# Nanobody design review: ribosomal protein bS6

The target is small ribosomal subunit protein bS6.

Target sequence: MSRHYELTLIVDSQSGDEAVSQVVEKYESFLNDNGADPVVADRRGVRKLAYEIKKQVQADYTYFQFTGESPMVQEMDRQLRLDQSVLRHLFIKMDQAPIVPNEEPETDSENGDELSGEEQSDSSEESKE

Starting nanobody, numbered sequentially rather than by an antibody scheme: DVQLVESGGGLVQPGGSLRLSCAASGDFGSLNRMGWYRQAPGKQRELVATITSSGRTRYADSVKGRFTISRDNAKNTVYLQMNSLRPEDTAVYYCNAMFRRRGYIYVNYWGQGTLVTVSS

This is the structural model for those sequences.
């Protein structure tokens, strides 16, 4: 049974941007290769930690939102705990699927944007300027 | 890798104008959407404006008529023209880009932010 998750991934940034990207891409590939669909990675960059971790005060943050099966998440959790480049990780079960936009929204989508149709009713009568 | 560099922030009087720029650099696939978000102290990050590769725009209600988003696809740069600024517009403004990687994965990138202070 598939469920919706958010993974917070906090990566050691001392080895530079390219090393961080390799770690993040490793777990992107894991999700893709193990049937997670959709996968949305949210790269937030280097951020100040709320508290020191392994003598570091900043690290690279990525959030993954995905839909996948529990055994895949259990295996990912196991790998993350063993990965010395990963300072912290946290899985949260989500009530809703990840929101993904189309790569190039079609012009016949009509309402301007359509990430879930949250605002079509508001734009039917624009009197504000 | 993809990097977003914002510029154009600063201190401005109420009623003034600023133009933010965000250049995307690095090796990335087709751009899907670029935009601006902002975060005021003690508040959550909120959408300001987005623009697609085809030029379709969306604005938060609080900025409609005052802010204009545009992009130069050849330079991979997005702009936010902010007119009639108010103290409530004071925030850190973040550039955002969403890219499609490999057809199954969507990746959001964020800039480090540029501070806009509107002070009376």
């Amino acid at each position: 049974m598939s469920r919706h998750y958010e993974l917070t991934l906090i990566v050691d940034s001392q080895s530079g941007d390219e090393a961080v990207s390799q770690v993040v891409e490793k777990y992107e590939s894991f999700l893709n290769d193990n049937g997670a669909d959709p996968v949305v990675a949210d790269r937030r960059g280097v951020r100040k930690l709320a508290y020191e971790i392994k003598k570091q005060v900043q690290a690279d943050y990525t959030y993954f939102q995905f839909t996948g099966e529990s055994p895949m998440v259990q295996e990912m959790d196991r790998q993350l705990r063993l990965d010395q480049s990963v300072l912290r990780h946290l899985f949260i079960k989500m009530d809703q699927a990840p929101i993904v936009p189309n790569e190039e929204p079609e012009t016949d989508s009509e309402n301007g944007d359509e990430l879930s149709g949250e605002e079509q009713s508001d734009s039917s009568e624009e009197s504000k300027e | 890798d993809v990097q977003l560099v914002e510029s154009g922030g600063g201190l401005v009087q109420p009623g003034g104008s600023l133009r933010l720029s965000c250049a995307a650099s690095g090796d990335f696939g087709s751009l899907n959407r670029m935009g601006w978000y902002r975060q005021a102290p003690g508040k959550q990050r909120e959408l300001v404006a987005t623009i697609t590769s085809s030029g379709r725009t969306r604005y938060a209600d609080s900025v409609k008529g005052r802010f204009t988003i545009s992009r130069d696809n050849a330079k991979n740069t997005v702009y936010l023209q902010m007119n009639s600024l108010r103290p409530e517009d004071t925030a850190v403004y973040y550039c955002n880009a969403m890219f499609r990687r490999r057809g199954y994965i969507y990746v959001n990138y964020w800039g480090q932010g540029t501070l806009v202070t509107v002070s009376s």

All structures and binding outcomes here are computed predictions, not measurements.

## Mutant 1

The S54G+M98F+Y104G+Y109L variant gains predicted affinity and becomes the reference, the design on which further swaps are made.

In the binder's CDR3, Y104 only grazes target N32 and V39, whereas G104 forms a backbone hydrogen bond with V39. This extends the pairing of binder Y106, N108 and W110 with the target's V39–R43 strand. F98 keeps methionine's contact with target P101 and adds V40. L109 lies against target R43 as tyrosine did, and position 54 stays free. The pose shifts, and binder V107 leaves target A41. Longer pairing and added hydrophobic packing plausibly help, though neither is isolated.

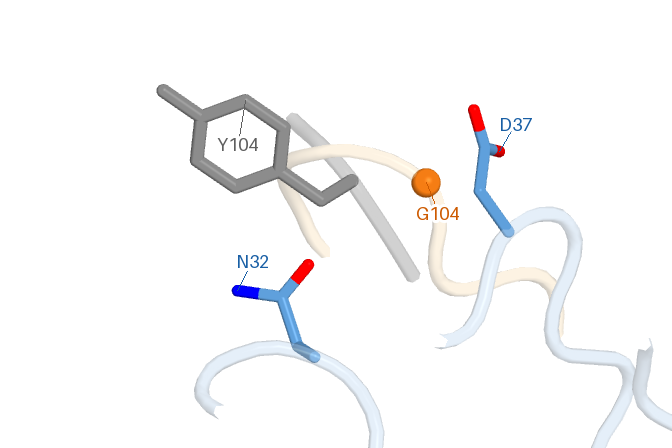
Y104G near target N32 and D37, with the old side chain gray, the new one orange and target residues blue. These views use one predicted model apiece and draw its polar contacts as dashes; the text goes by what most predictions agree on, which may be fewer bonds.

## Mutant 2

Modeled here is R33V+G54H+Y59H+N108F, which appears to leave binding about the same, so the reference stands.

V33 gives up a CDR1 salt bridge to target E118. F108 keeps the backbone bonds to target A41 and R43, trading a hydrogen bond with D42 for added packing against V40 and P101. Neither CDR2 histidine engages the target in the shifted pose. Gains and losses may cancel.

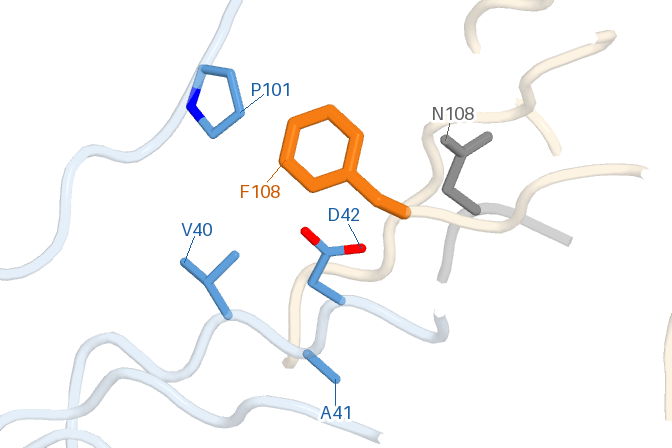
N108F beside target V40, A41, D42 and P101.

## Mutant 3

Once G54S is introduced, predicted binding is neither tighter nor weaker, and G54 stays.

The restored CDR2 serine meets target P105 in a shifted pose, with no evident benefit. This suggests that S54G contributes little to mutant 1.

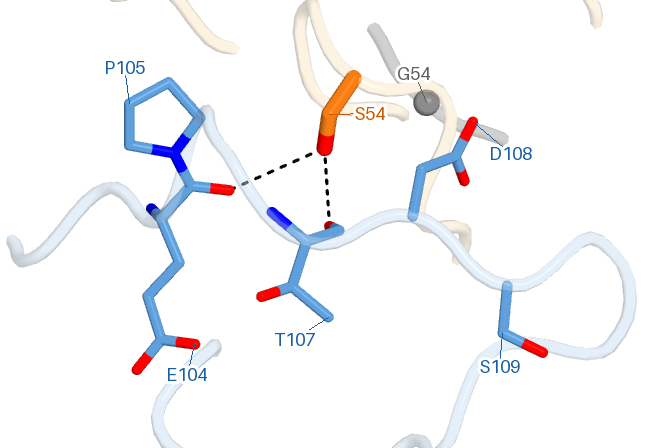
G54S near target E104, P105 and T107.

## Mutant 4

The N32I+R56I+R58N+G104I variant, set against the reference, is a weaker predicted binder and is dropped.

It has no reliable pose, so only the old contacts offer clues. Binder N32 touches target E103, R56 forms a salt bridge with E104, and R58 rests against E118. Removing two positive charges near this acidic tail may hurt, as may putting a branched residue where binder G104 pairs with target V39.

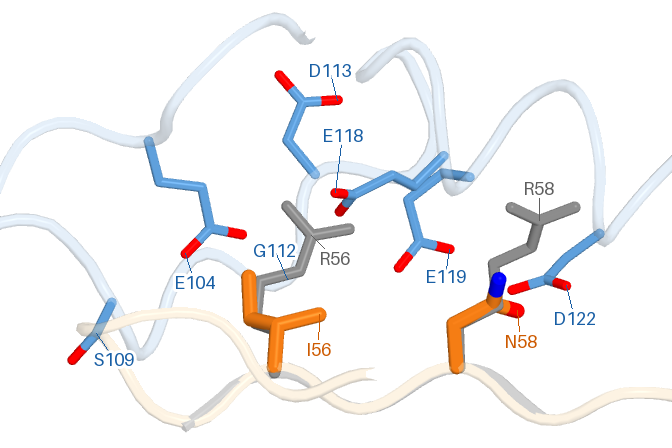
R56I and R58N laid onto the reference pose, near target E104, D113 and E118.

## Mutant 5

As a result of N32Y+S53R+R101S+Y106L, much predicted affinity is lost, and the reference holds.

The mutant cannot be placed with confidence. In the reference, binder R101 forms salt bridges with E25 and E28 on the target helix, while Y106 lies against target V40 and V100. Losing that charge and that ring seems likelier to matter than altering binder N32 and S53 near target E103, but the effects are not separated.

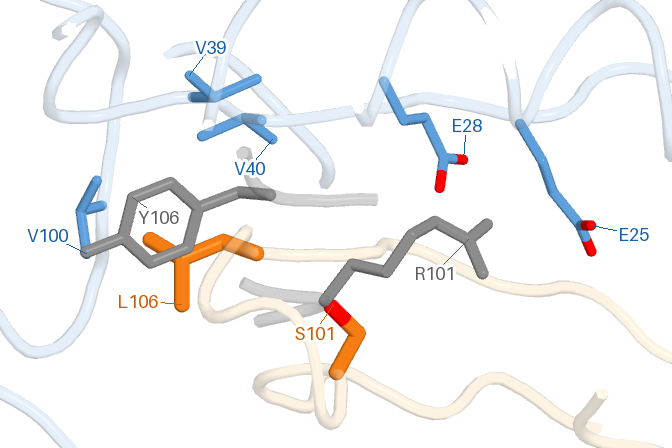
Y106L and R101S with target E25, E28, V39, V40 and V100.

## Mutant 6

The T52N+R56S+R58S+Y106I variant loses predicted affinity and is set aside.

No dependable pose emerges. Binder T52 only brushes target E104, but the serines remove the arginines that meet target E104 and E118. I106 remains hydrophobic yet may cover target V40 and V100 less well than a flat ring. Either change could explain the decline.

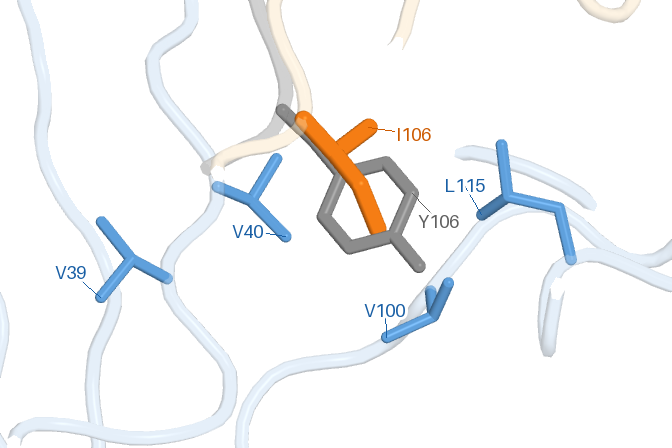
Y106I with target V39, V40, V100 and L115.

## Mutant 7

The swap modeled here is G54F, and it appears to impair binding, so it is not kept.

Binder G54 has no steady partner and the mutant's placement is uncertain, leaving the result unexplained by contacts. Serine is tolerated here, as is histidine alongside other swaps, so a large, wholly nonpolar side chain may suit the nearby polar tail poorly.

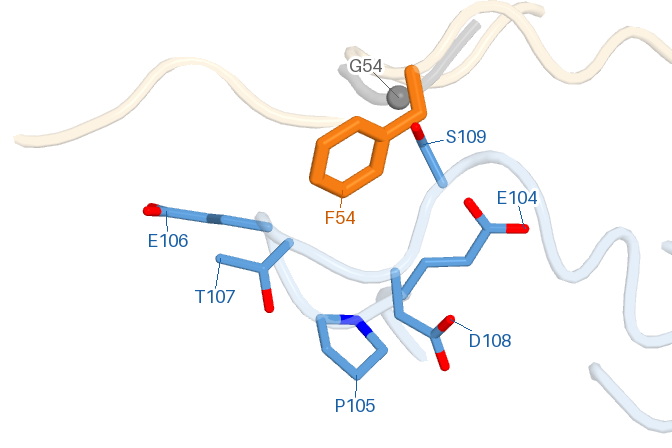
G54F laid onto the reference pose, near target E104 through S109.

## Mutant 8

Once N32Q+G54K+G103P+L109P is introduced, the nanobody becomes a far weaker predicted binder, and the reference is unchanged.

There is no trustworthy pose. Binder L109 normally rests on target R43, between two residues that pair with the target backbone, and proline could distort that stretch. The swaps at binder N32, which touches target E103, and at G54 and G103, which make little or no contact, may also contribute.

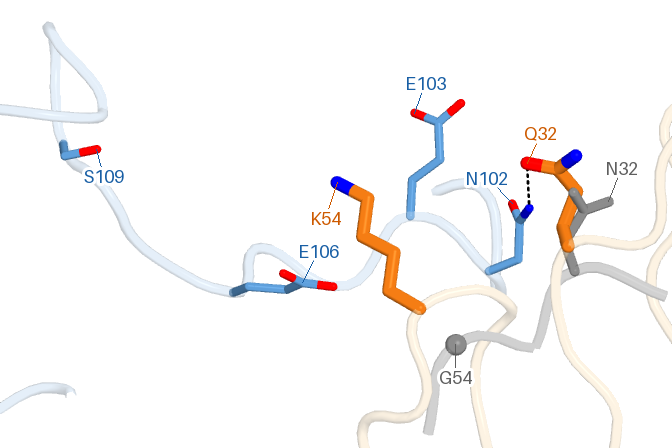
N32Q and G54K near target N102, E103, E106 and S109.

## Mutant 9

Set against the reference, T52W+R56Y+G103L+G104Y is predicted to bind more weakly and is discarded.

All four positions receive bulky residues, and no firm pose results. Y56 cannot keep the salt bridge to target E104. Restoring Y104 may undo glycine's backbone bond to target V39, which would fit mutants 1 and 4.

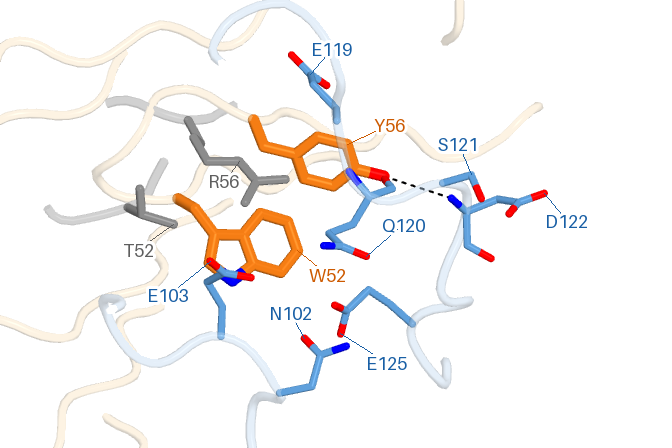
R56Y and T52W near target N102, E103, E119 and D122.

## Mutant 10

As a result of Y106E, predicted affinity falls sharply, and Y106 stays.

Binder Y106 bonds through its backbone to target V39 and A41, while its ring meets V40 and V100. Glutamate yields no convincing pose, probably because it removes that packing and brings negative charge to a hydrophobic patch on an acidic target. The losses with leucine and isoleucine, though confounded by other swaps, also fit a preference for the ring.

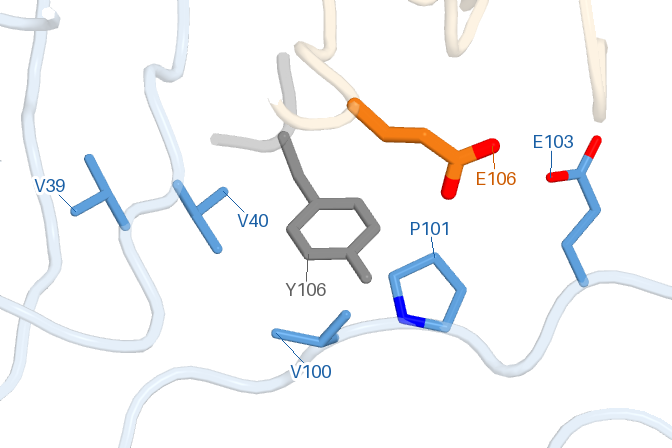
Y106E laid onto the reference pose, with target V39, V40, V100, P101 and E103.

## Mutant 11

The G29F variant gains predicted affinity and becomes the reference.

Neither residue at this CDR1 position makes steady contact with the target. The pose shifts, and binder W110 loses its backbone bond to target R43, so the contacts do not explain the gain. An effect on the shape of CDR1 is possible.

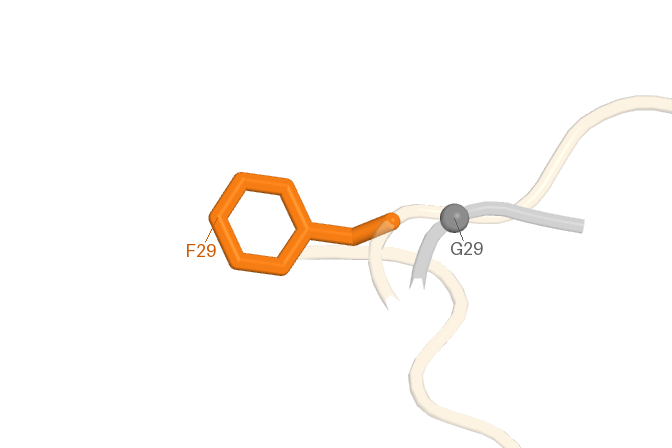
G29F with the earlier binder laid onto the mutant's pose and no target residue close enough to draw.

## Mutant 12

Modeled in this case is F98Y, which appears to impair binding severely, so F98 is retained.

In the reference, binder F98 sits against target P101. Tyrosine adds only a hydroxyl, yet the complex is no longer confidently placed. Since methionine and phenylalanine both fit, the site may lack room or a hydrogen-bond partner for a polar tip.

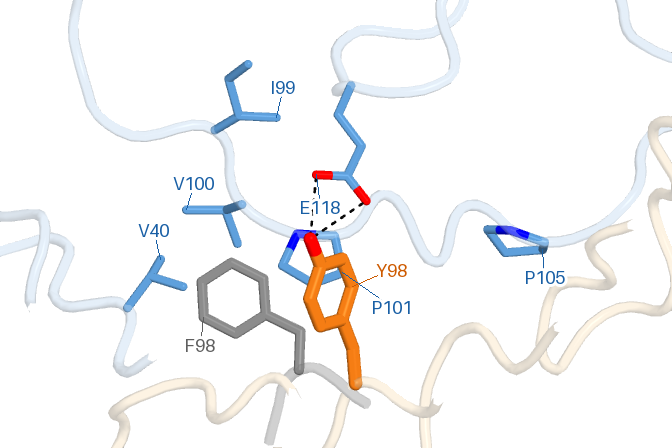
F98Y near target V40, I99, V100 and P101.

## Mutant 13

Once N32Y+F99V+G103P+L109Y is introduced, the nanobody becomes a tighter predicted binder and the new reference.

Binder position 32 loses its contact with target P101, V99 just reaches P105, and P103 has no steady partner. Y109 keeps the packing against target R43. The benefit may be indirect: as the pose shifts, binder D1 and R100 gain salt bridges to target R43 and E104, respectively. Binder R101 also moves its packing from target E25 to E28, and Y106 leaves target P101. Tolerance of proline at binder position 103 points toward L109P as a liability in mutant 8.

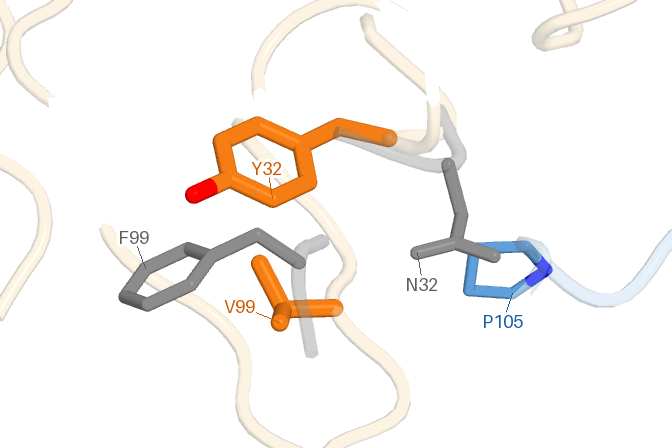
N32Y and F99V with target P105, the earlier binder laid onto the mutant's pose.

## Mutant 14

The F28I+R58N+V99F+P103G variant is a far weaker predicted binder than the reference and is dropped.

The pose shifts, but the contact changes are too small to explain the loss. Binder positions 28 and 58 stay unengaged, F99 loses a faint touch on target P105, and G103 gains one on target N32. Reversing two swaps from mutant 13 may unsettle CDR3, or F28I may disturb CDR1.

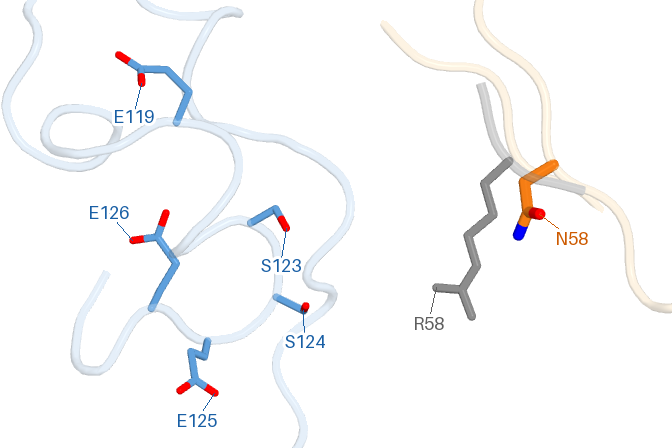
R58N near target E119, S123, S124, E125 and E126.

## Mutant 15

As a result of L31I, predicted affinity is gained, and the swap is kept.

Binder L31 rests against target T107, whereas I31 has no steady contact and the nanobody adopts a different pose. Branching nearer the backbone may reshape CDR1, but no direct contact accounts for the gain.

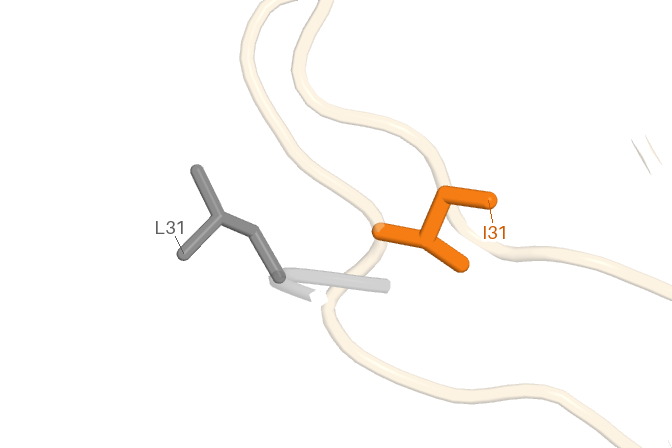
L31I with the earlier binder laid onto the mutant's pose and no target residue close enough to draw.

## The resulting design

Mutant 15 is the best overall, with a confidently modeled interface and far better predicted binding than the start. It carries G29F+L31I+N32Y+S54G+M98F+F99V+G103P+Y104G.

Final sequence: DVQLVESGGGLVQPGGSLRLSCAASGDFFSIYRMGWYRQAPGKQRELVATITSGGRTRYADSVKGRFTISRDNAKNTVYLQMNSLRPEDTAVYYCNAFVRRRPGIYVNYWGQGTLVTVSS

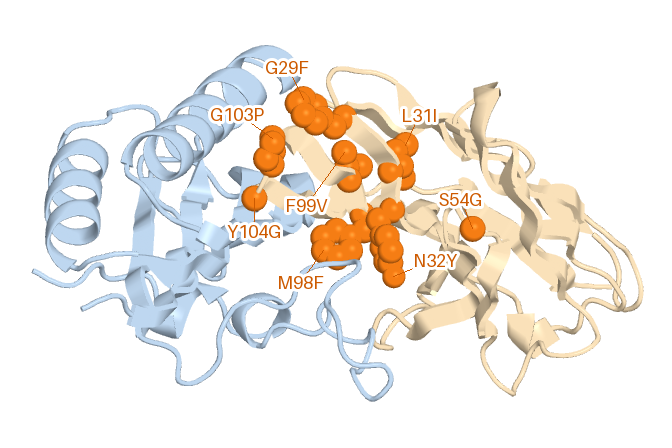
The final complex, with the target pale blue, the binder pale orange and side chains that differ from the start as orange spheres.

## What this target wants

The predictions favor a CDR3 that pairs with the target's V39–R43 strand through the backbones of binder G104, Y106 and N108. Glycine appears to suit 104 and an aromatic ring 106, while 108 seems more permissive.

Around that pairing, they favor hydrophobic and aromatic cover. Binder F98 and Y106 cover the target's V40, V100 and P101 patch, and Y32 meets P101 and N102 in the final pose. Binder I105 lies against target E28, N32 and V39, while V107, Y109 and W110 line target A41–R44. Complementary charges complete the site, with binder R101 at target E25 and E28, and binder D1 at target R43.

Binder F29 and I31 are favored without steady contact, and V99 and P103 are worth keeping together. The clearest things to avoid are glutamate at 106, tyrosine at 98 and phenylalanine at 54. Combined swaps also caution against proline at 109, bulk at 104, and removing R56 or R101.